How can a small protein cover a surface where exposed nonpolar rings lie among acidic side chains, hydroxyls and backbone groups? Burying the rings is generally favorable, but polar groups taken out of water need new partners. That was the problem posed by this site on an ArsR/SmtB family metalloregulator, a transcription factor from unclassified Opitutaceae.

The target sequence was: MTEDSETSLRDAAQLMNVLADPARLRILNLLRAKSELCSCEIGPITGYIPSKISRHLSVLKQAGLLHERRDGTFIHYRLVQSSDPVIERLLGIVDILARTEPCLQQDRALPHSEAIPNILPLSIL

The starting design, a helical minibinder of 83 residues, was: YNESEEKEKKRENKQMILMFAKIILIYEKRGQSFEDALEYIKQMAKEEDFSPYAKKVIKVLETLSAKDALKYLIEVYNELEKQ

Co-folded model of the target and the binder:
């Protein structure tokens, strides 16, 4: 009931500040809908340039919200599995927004990252 | 260099070719131009350390139409498979 209590509240406030950005909300929306995404896909889906995506992913990672997995040149991101009820409820707000915000709905309608072809149906494409 | 390093370079090159094709198709499905997709690929190449092979493919894409670009990427992927 001292500095530890205030530290936890500061962490929660900082987490809310991290969510207070439309680009980061769009990235979180994609990661809520899809289990894993490469930064190279997030740009084309959202229309942001690579440097903007890289900056926002860094902010989300520093906030402890993302795991990254390097696969050669590409870095893949997924949301941290957390039992922290604050994190779960904040991410739930993104799901609520996705029900009404057209740009979030449009982003979710694009291809799933788990289905990123490591193989050819280029002939199907 | 040993076989496992050559195999990993081949895998990375194939992965890159598929990603270029995926980016072009995402832009097409959003109603965006091939030129916009190519600009994204080129900016990605500035931010990342792409292999000389991938940079060579990007230069070829700069000379092609959207239709020919996807056809070219399919051909390149198939050639990598034969190696």
């Amino acid at each position: 009931m001292t500095e530890d209590s205030e530290t936890s509240l500061r962490d929660a406030a900082q987490l809310m500040n991290v969510l207070a950005d439309p680009a980061r909300l769009r990235i979180l929306n994609l990661l809520r809908a899809k289990s894993e995404l490469c930064s190279c896909e997030i740009g084309p889906i959202t229309g942001y340039i690579p440097s903007k995506i890289s900056r926002h992913l860094s902010v989300l990672k520093q906030a402890g919200l993302l795991h990254e997995r390097r696969d050669g040149t590409f870095i893949h991101y997924r949301l941290v599995q957390s039992s922290d009820p604050v994190i779960e409820r904040l991410l739930g707000i993104v799901d609520i927004l996705a029900r009404t915000e057209p740009c979030l709905q449009q982003d979710r309608a694009l291809p799933h990252s788990e289905a990123i072809p490591n193989i050819l149906p280029l002939s199907i494409l | 260099y040993n076989e496992s390093e050559e195999k990993e370079k081949k895998r990375e090159n194939k992965q890159m070719i598929l990603m270029f094709a995926k980016i072009i198709l995402i832009y097409e499905k959003r109603g965006q131009s091939f030129e916009d997709a190519l600009e994204y690929i080129k900016q990605m190449a500035k931010e990342e350390d792409f292999s000389p092979y991938a940079k060579k493919v990007i230069k070829v894409l700069e000379t092609l139409s959207a239709k020919d670009a996807l056809k070219y990427l399919i051909e390149v992927y198939n050639e990598l498979e034969k190696q």

All structures and effects on binding came from computational prediction, and none was measured. At each step, replacements were made in the best design so far, called the reference, and judged against it.

## Step 1: positions 19, 43 and 73

M19F+Q43E+L73H was predicted to weaken binding greatly and was discarded. In the binder's first helix, Met19 had rested against target Cys40 and Phe74. Binder Gln43 had met target Pro50, while binder Leu73 had no consistent partner. The variant could not be placed reliably on the target, so its contacts offered no explanation.

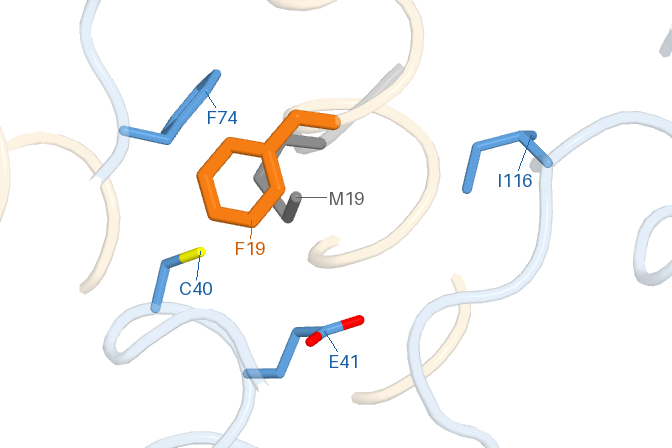
M19F near target Cys40 and Phe74, with the old side chain gray, the new one orange and target residues blue. Throughout, dashed lines are the polar contacts of just the one model drawn; the description keeps to bonds found in a majority of the models.

## Step 2: positions 22 and 47

K22N+E47T ranked worse than the reference. Binder Lys22 had formed a salt bridge with target Glu41, which asparagine reduced to a hydrogen bond. In the binder's second helix, Thr47 lost the contact that glutamate had made with target Ser51. Losing the charge pair was a plausible cause, though it was not tested alone.

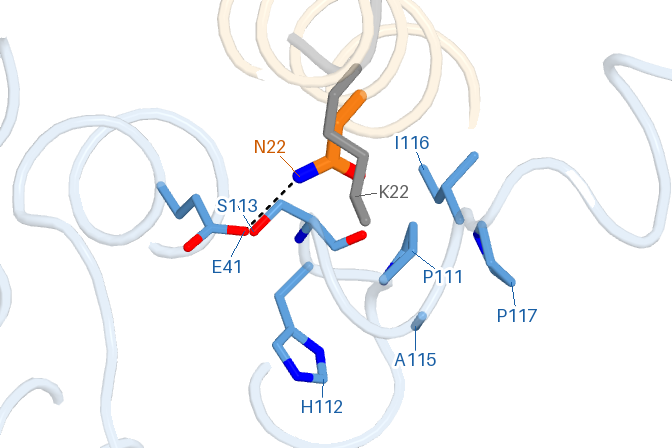
K22N beside target Glu41, Ile116 and Pro117.

## Step 3: positions 12, 16 and 48

Predicted affinity increased with E12K+M16Q+E48Y, which became the reference. Binder Lys12 lay against target Gly72, as glutamate had, and binder Gln16 added a hydrogen bond to target Thr73. In the binder's loop, Glu48 had only grazed that threonine, whereas tyrosine settled against target Thr73 and Phe74 and hydrogen-bonded to Ser39. Pairing these target hydroxyls may have outweighed hydrogen bonds lost elsewhere, but this step could not apportion the credit.

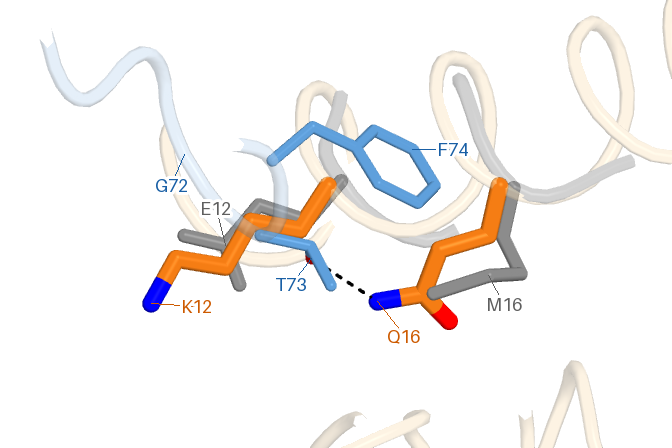
M16Q and E12K with target Gly72, Thr73 and Phe74.

## Step 4: positions 23 and 74

I23T+I74A was predicted to improve binding, and both replacements were carried forward. Binder Thr23 kept isoleucine's contact with target Pro44, while Ala74, in the binder's fourth helix, gave up target Leu120. Elsewhere, binder Tyr40 moved its hydrogen bond from the backbone of target Cys40 to that of target Tyr48, and binder Glu47 gained one to target Ser54. Smaller side chains may have let the helices settle differently.

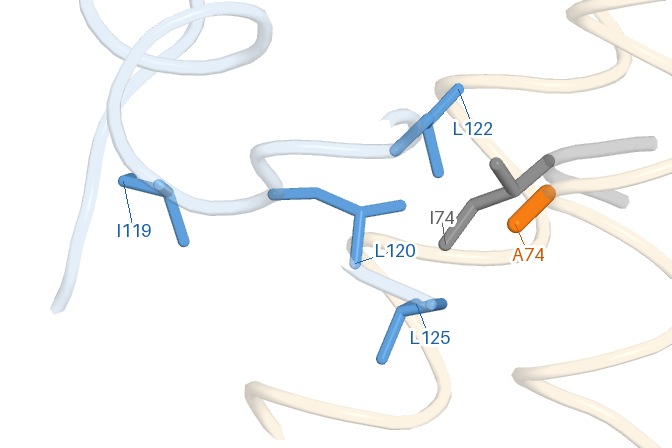
I74A near target Leu120 and Leu125.

## Step 5: position 30

R30K was expected to help and joined the reference. Late in the binder's first helix, lysine hydrogen-bonded to the backbone of target Pro44 and leaned on target Leu110, just as arginine had. With charge and partners preserved, the contacts did not explain the gain.

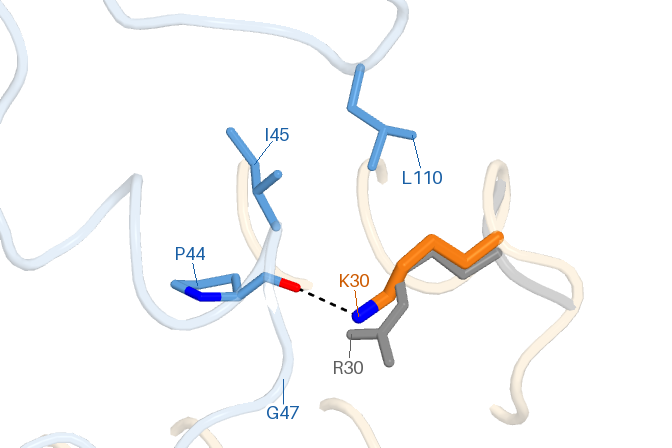
R30K beside target Pro44, Ile45 and Leu110.

## Step 6: positions 18 and 50

L18F+F50M left predicted affinity about the same and was not kept. Binder Phe18 retained target Ile116 but lost Leu120, and Met50 in the binder's loop retained target Phe74 but lost Thr73. These nonpolar contacts appeared to tolerate some reshaping.

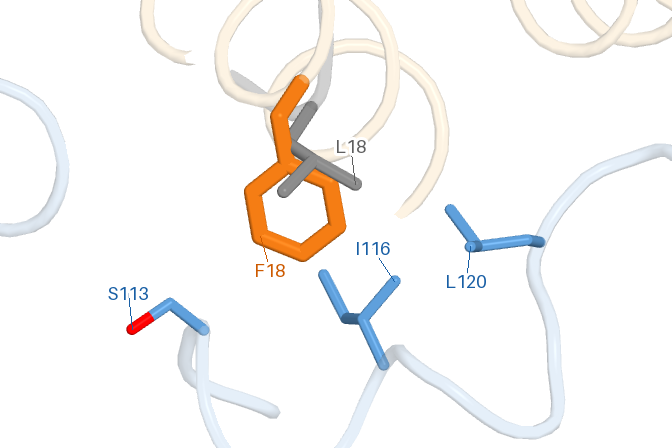
L18F with target Ile116 and Leu120.

## Step 7: position 11

R11Y ranked level with the reference, so arginine stayed. Its salt bridge from the binder's first helix to target Asp71 gave way to a tyrosine that lay against the same aspartate and hydrogen-bonded to it. Binder Gln15 also gained a hydrogen bond to target Thr73. These interactions may have offset the lost charge pair.

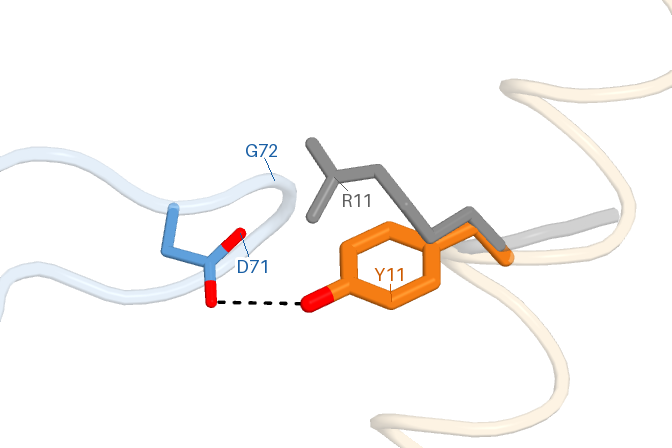
R11Y near target Asp71 and Gly72.

## Step 8: positions 29 and 40

K29H+Y40F was predicted to impair binding and was dropped. Binder His29 kept target Leu110 and added Pro111. Binder Phe40 still covered target Gly43, Pro44, Tyr48 and Pro50, but without a hydroxyl it could not hydrogen-bond to the backbone of target Tyr48. That loss seemed the likelier cause, although histidine could have contributed.

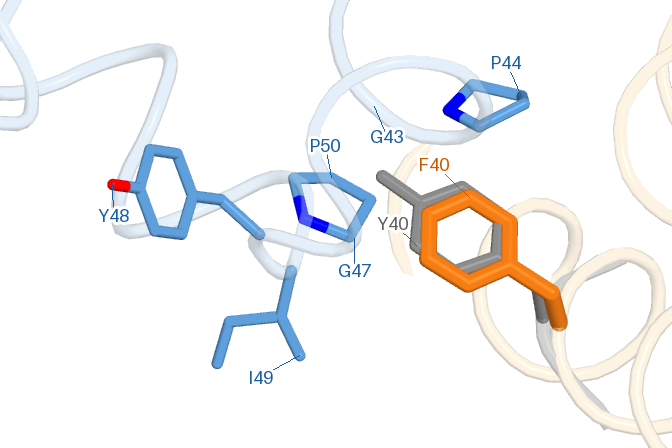
Y40F among target Gly43, Pro44, Tyr48 and Pro50.

## Step 9: position 74

A74V made no clear difference to predicted binding, and alanine remained. In the reference, binder Ala74 now touched target Ile124; valine only brushed target Ile119 and Leu120, and binder Leu18 lost contact with the latter. The extra bulk apparently found no useful fit.

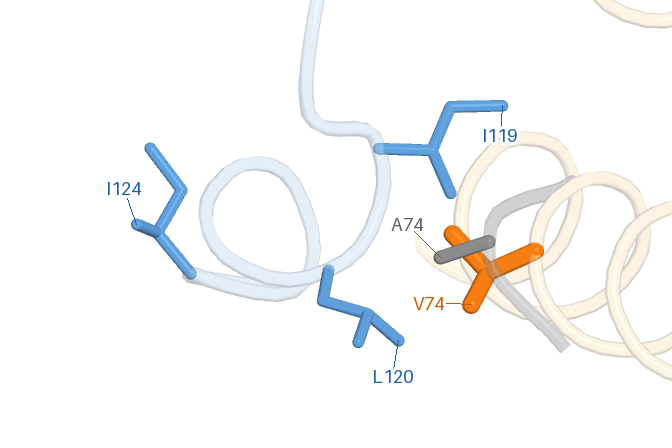
A74V near target Ile119, Leu120 and Ile124.

## Step 10: position 74 again

A74I, restoring the starting residue, ranked about the same and was not adopted. Isoleucine lost alanine's contact with target Ile124 and found no stable alternative. This indifference suggested that I23T had mattered more in step 4, although the binder had since acquired Lys30.

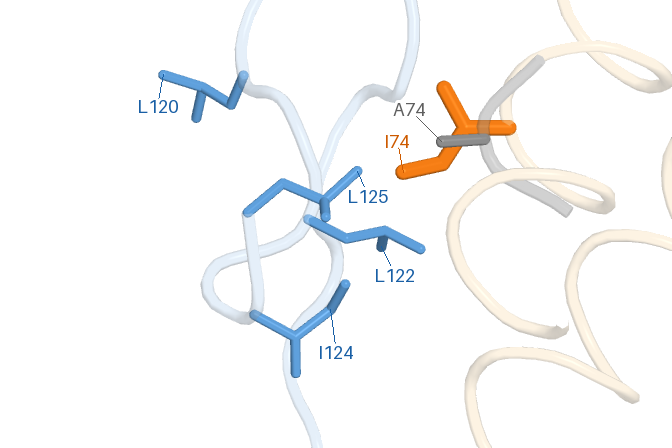
A74I with target Leu120, Ile124 and Leu125.

## Step 11: position 47

With E47N, predicted affinity held steady and the reference stood. Asparagine stayed against target Pro50 but lost glutamate's contact with target Ser51 and its hydrogen bond to Ser54. Those interactions therefore looked dispensable, which indirectly cast more suspicion on K22N in step 2.

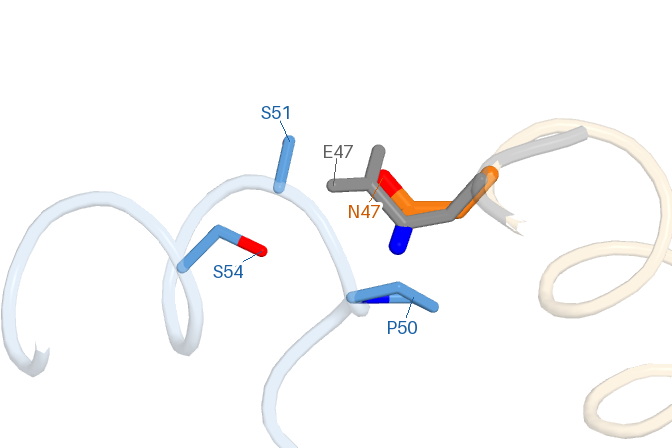
E47N beside target Pro50, Ser51 and Ser54.

## Step 12: position 18

L18M was expected neither to help nor to hurt, and leucine was retained. Methionine kept target Leu120 and released Ile116, the reverse of phenylalanine in step 6. This position in the binder's first helix seemed to accept several sizeable nonpolar shapes.

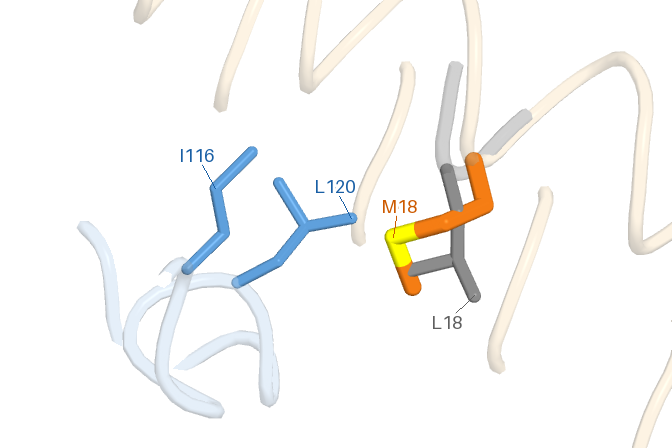
L18M near target Ile116 and Leu120.

## Step 13: positions 18 and 40

Predicted affinity decreased sharply with L18A+Y40E, which was rejected. Binder Ala18 lost target Leu120 and scarcely reached Ile116. Binder Glu40 held only target Pro44, giving up tyrosine's broad coverage and backbone hydrogen bond. Removing nonpolar surface at both positions, while putting a charge where a ring had been, probably explained the fall, but the effects could not be separated.

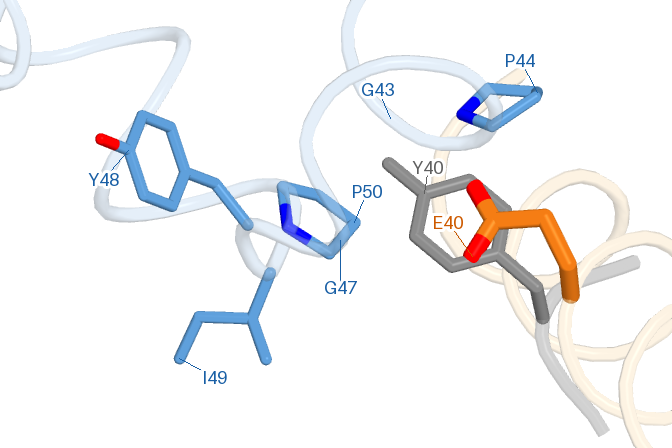
Y40E among target Gly43, Pro44, Tyr48 and Pro50.

## Step 14: positions 26 and 30

I26Y+K30L ranked far worse, leaving the reference in place. Binder Tyr26 kept isoleucine's contacts with target Pro44, Ile45 and Pro111 and added others, while binder Leu30 lost the hydrogen bond to the backbone of target Pro44. The binder shifted, and its Arg11, Lys12 and Gln16 lost contacts with target Asp71, Gly72 and Thr73, respectively. The larger ring may have levered the first helix out of position, gaining local contacts at the expense of distant ones.

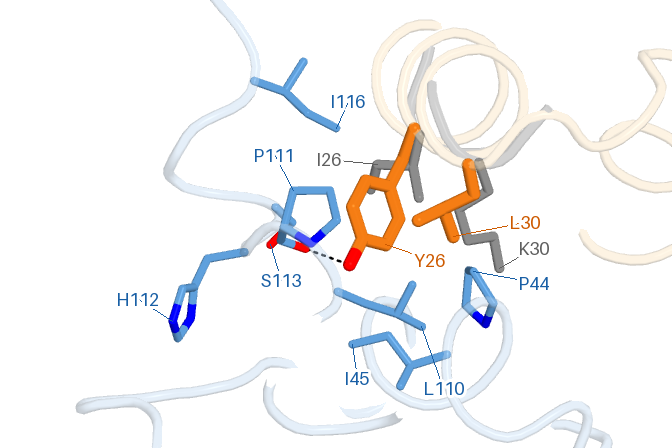
I26Y and K30L near target Pro44, Ile45, Leu110 and Pro111, with the old binder laid onto the new pose.

## Step 15: positions 19, 27 and 30

M19G+Y27R+K30L was predicted to weaken binding severely and was set aside. Glycine removed binder Met19's contacts with target Cys40 and Phe74, and it also tends to destabilize helices. Binder Leu30 again lost the hydrogen bond to target Pro44, although binder Arg27 supplied one to that backbone. Both variants replacing Met19 fared very poorly, as did both carrying K30L, but neither position was isolated in them.

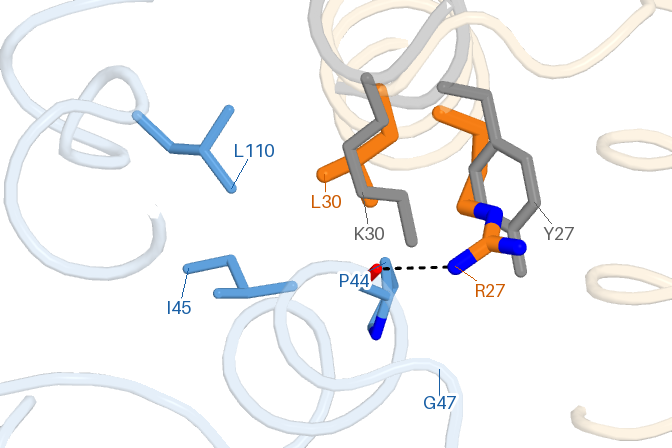
K30L and Y27R beside target Pro44, Ile45 and Leu110.

## Step 16: position 16

Q16M was expected to hurt, so glutamine stayed. The restored methionine touched target Thr73 and Phe74 but lacked glutamine's hydrogen bond to the threonine. This reversal isolated one replacement from step 3, suggesting that a polar partner here was worth more than extra nonpolar contact.

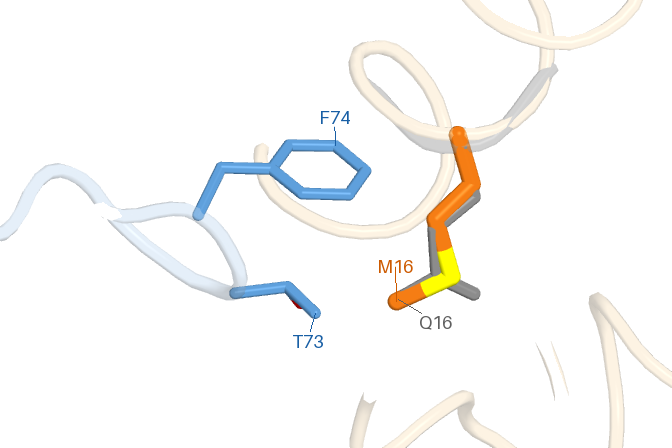
Q16M with target Thr73 and Phe74.

## Step 17: position 49

D49T left predicted binding essentially unchanged and was not carried forward. Both aspartate and threonine in this binder loop only skimmed target Thr73, consistent with a position at the edge of the interface.

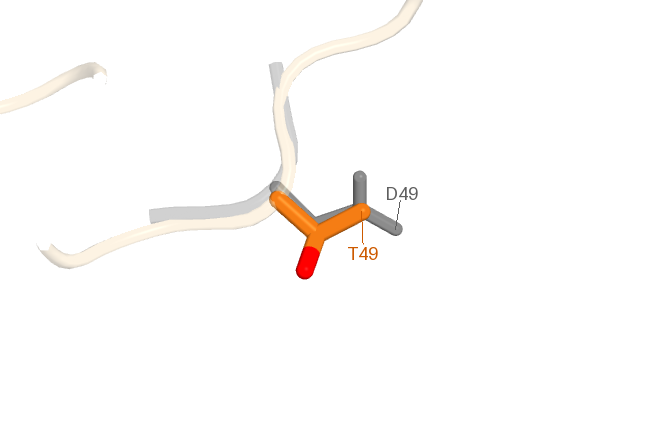
D49T, with no target residue close enough to be drawn.

The best design overall emerged at step 5, carried E12K+M16Q+I23T+R30K+E48Y+I74A, and ranked far better than the start, with a confidently predicted interface. Its sequence was: YNESEEKEKKRKNKQQILMFAKTILIYEKKGQSFEDALEYIKQMAKEYDFSPYAKKVIKVLETLSAKDALKYLAEVYNELEKQ

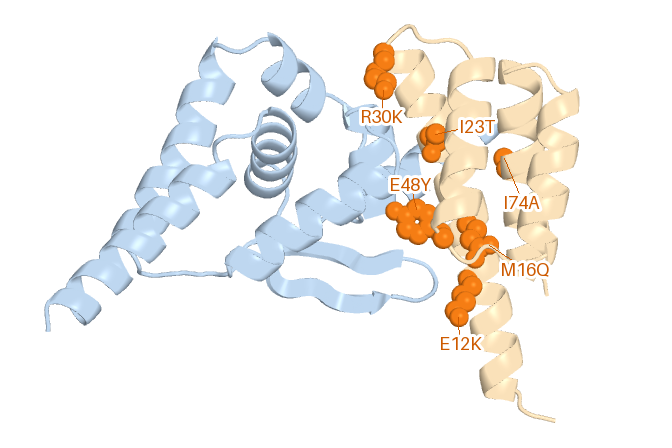
The final complex, with the target pale blue, the binder pale orange and side chains that differ from the start as orange spheres.

So what did this target want? The predictions favored nonpolar contact bordered by well-placed polar groups. Binder Met19 covered target Cys40 and Phe74, while binder Thr23, Ile26, Tyr27 and Tyr40 gathered around target Pro44. A sizeable nonpolar residue suited binder position 18, facing target Ile116 and Leu120.

Among the binder's polar residues, single replacements supported glutamine over methionine at 16 and lysine over arginine at 30. Combined replacements gave less direct support for threonine at 23, lysine at 22 opposite target Glu41, and tyrosines at 40 and 48, each offering both a ring and hydrogen bonding. Binder positions 11, 47, 49, 50 and 74 tolerated some variation.

The predictions disfavored combinations that replaced binder Met19 with phenylalanine or glycine, enlarged Ile26 to tyrosine, put leucine at 30, or stripped Tyr40 of its hydroxyl or ring. They favored side chains that fitted the available space and gave the target's polar groups a partner.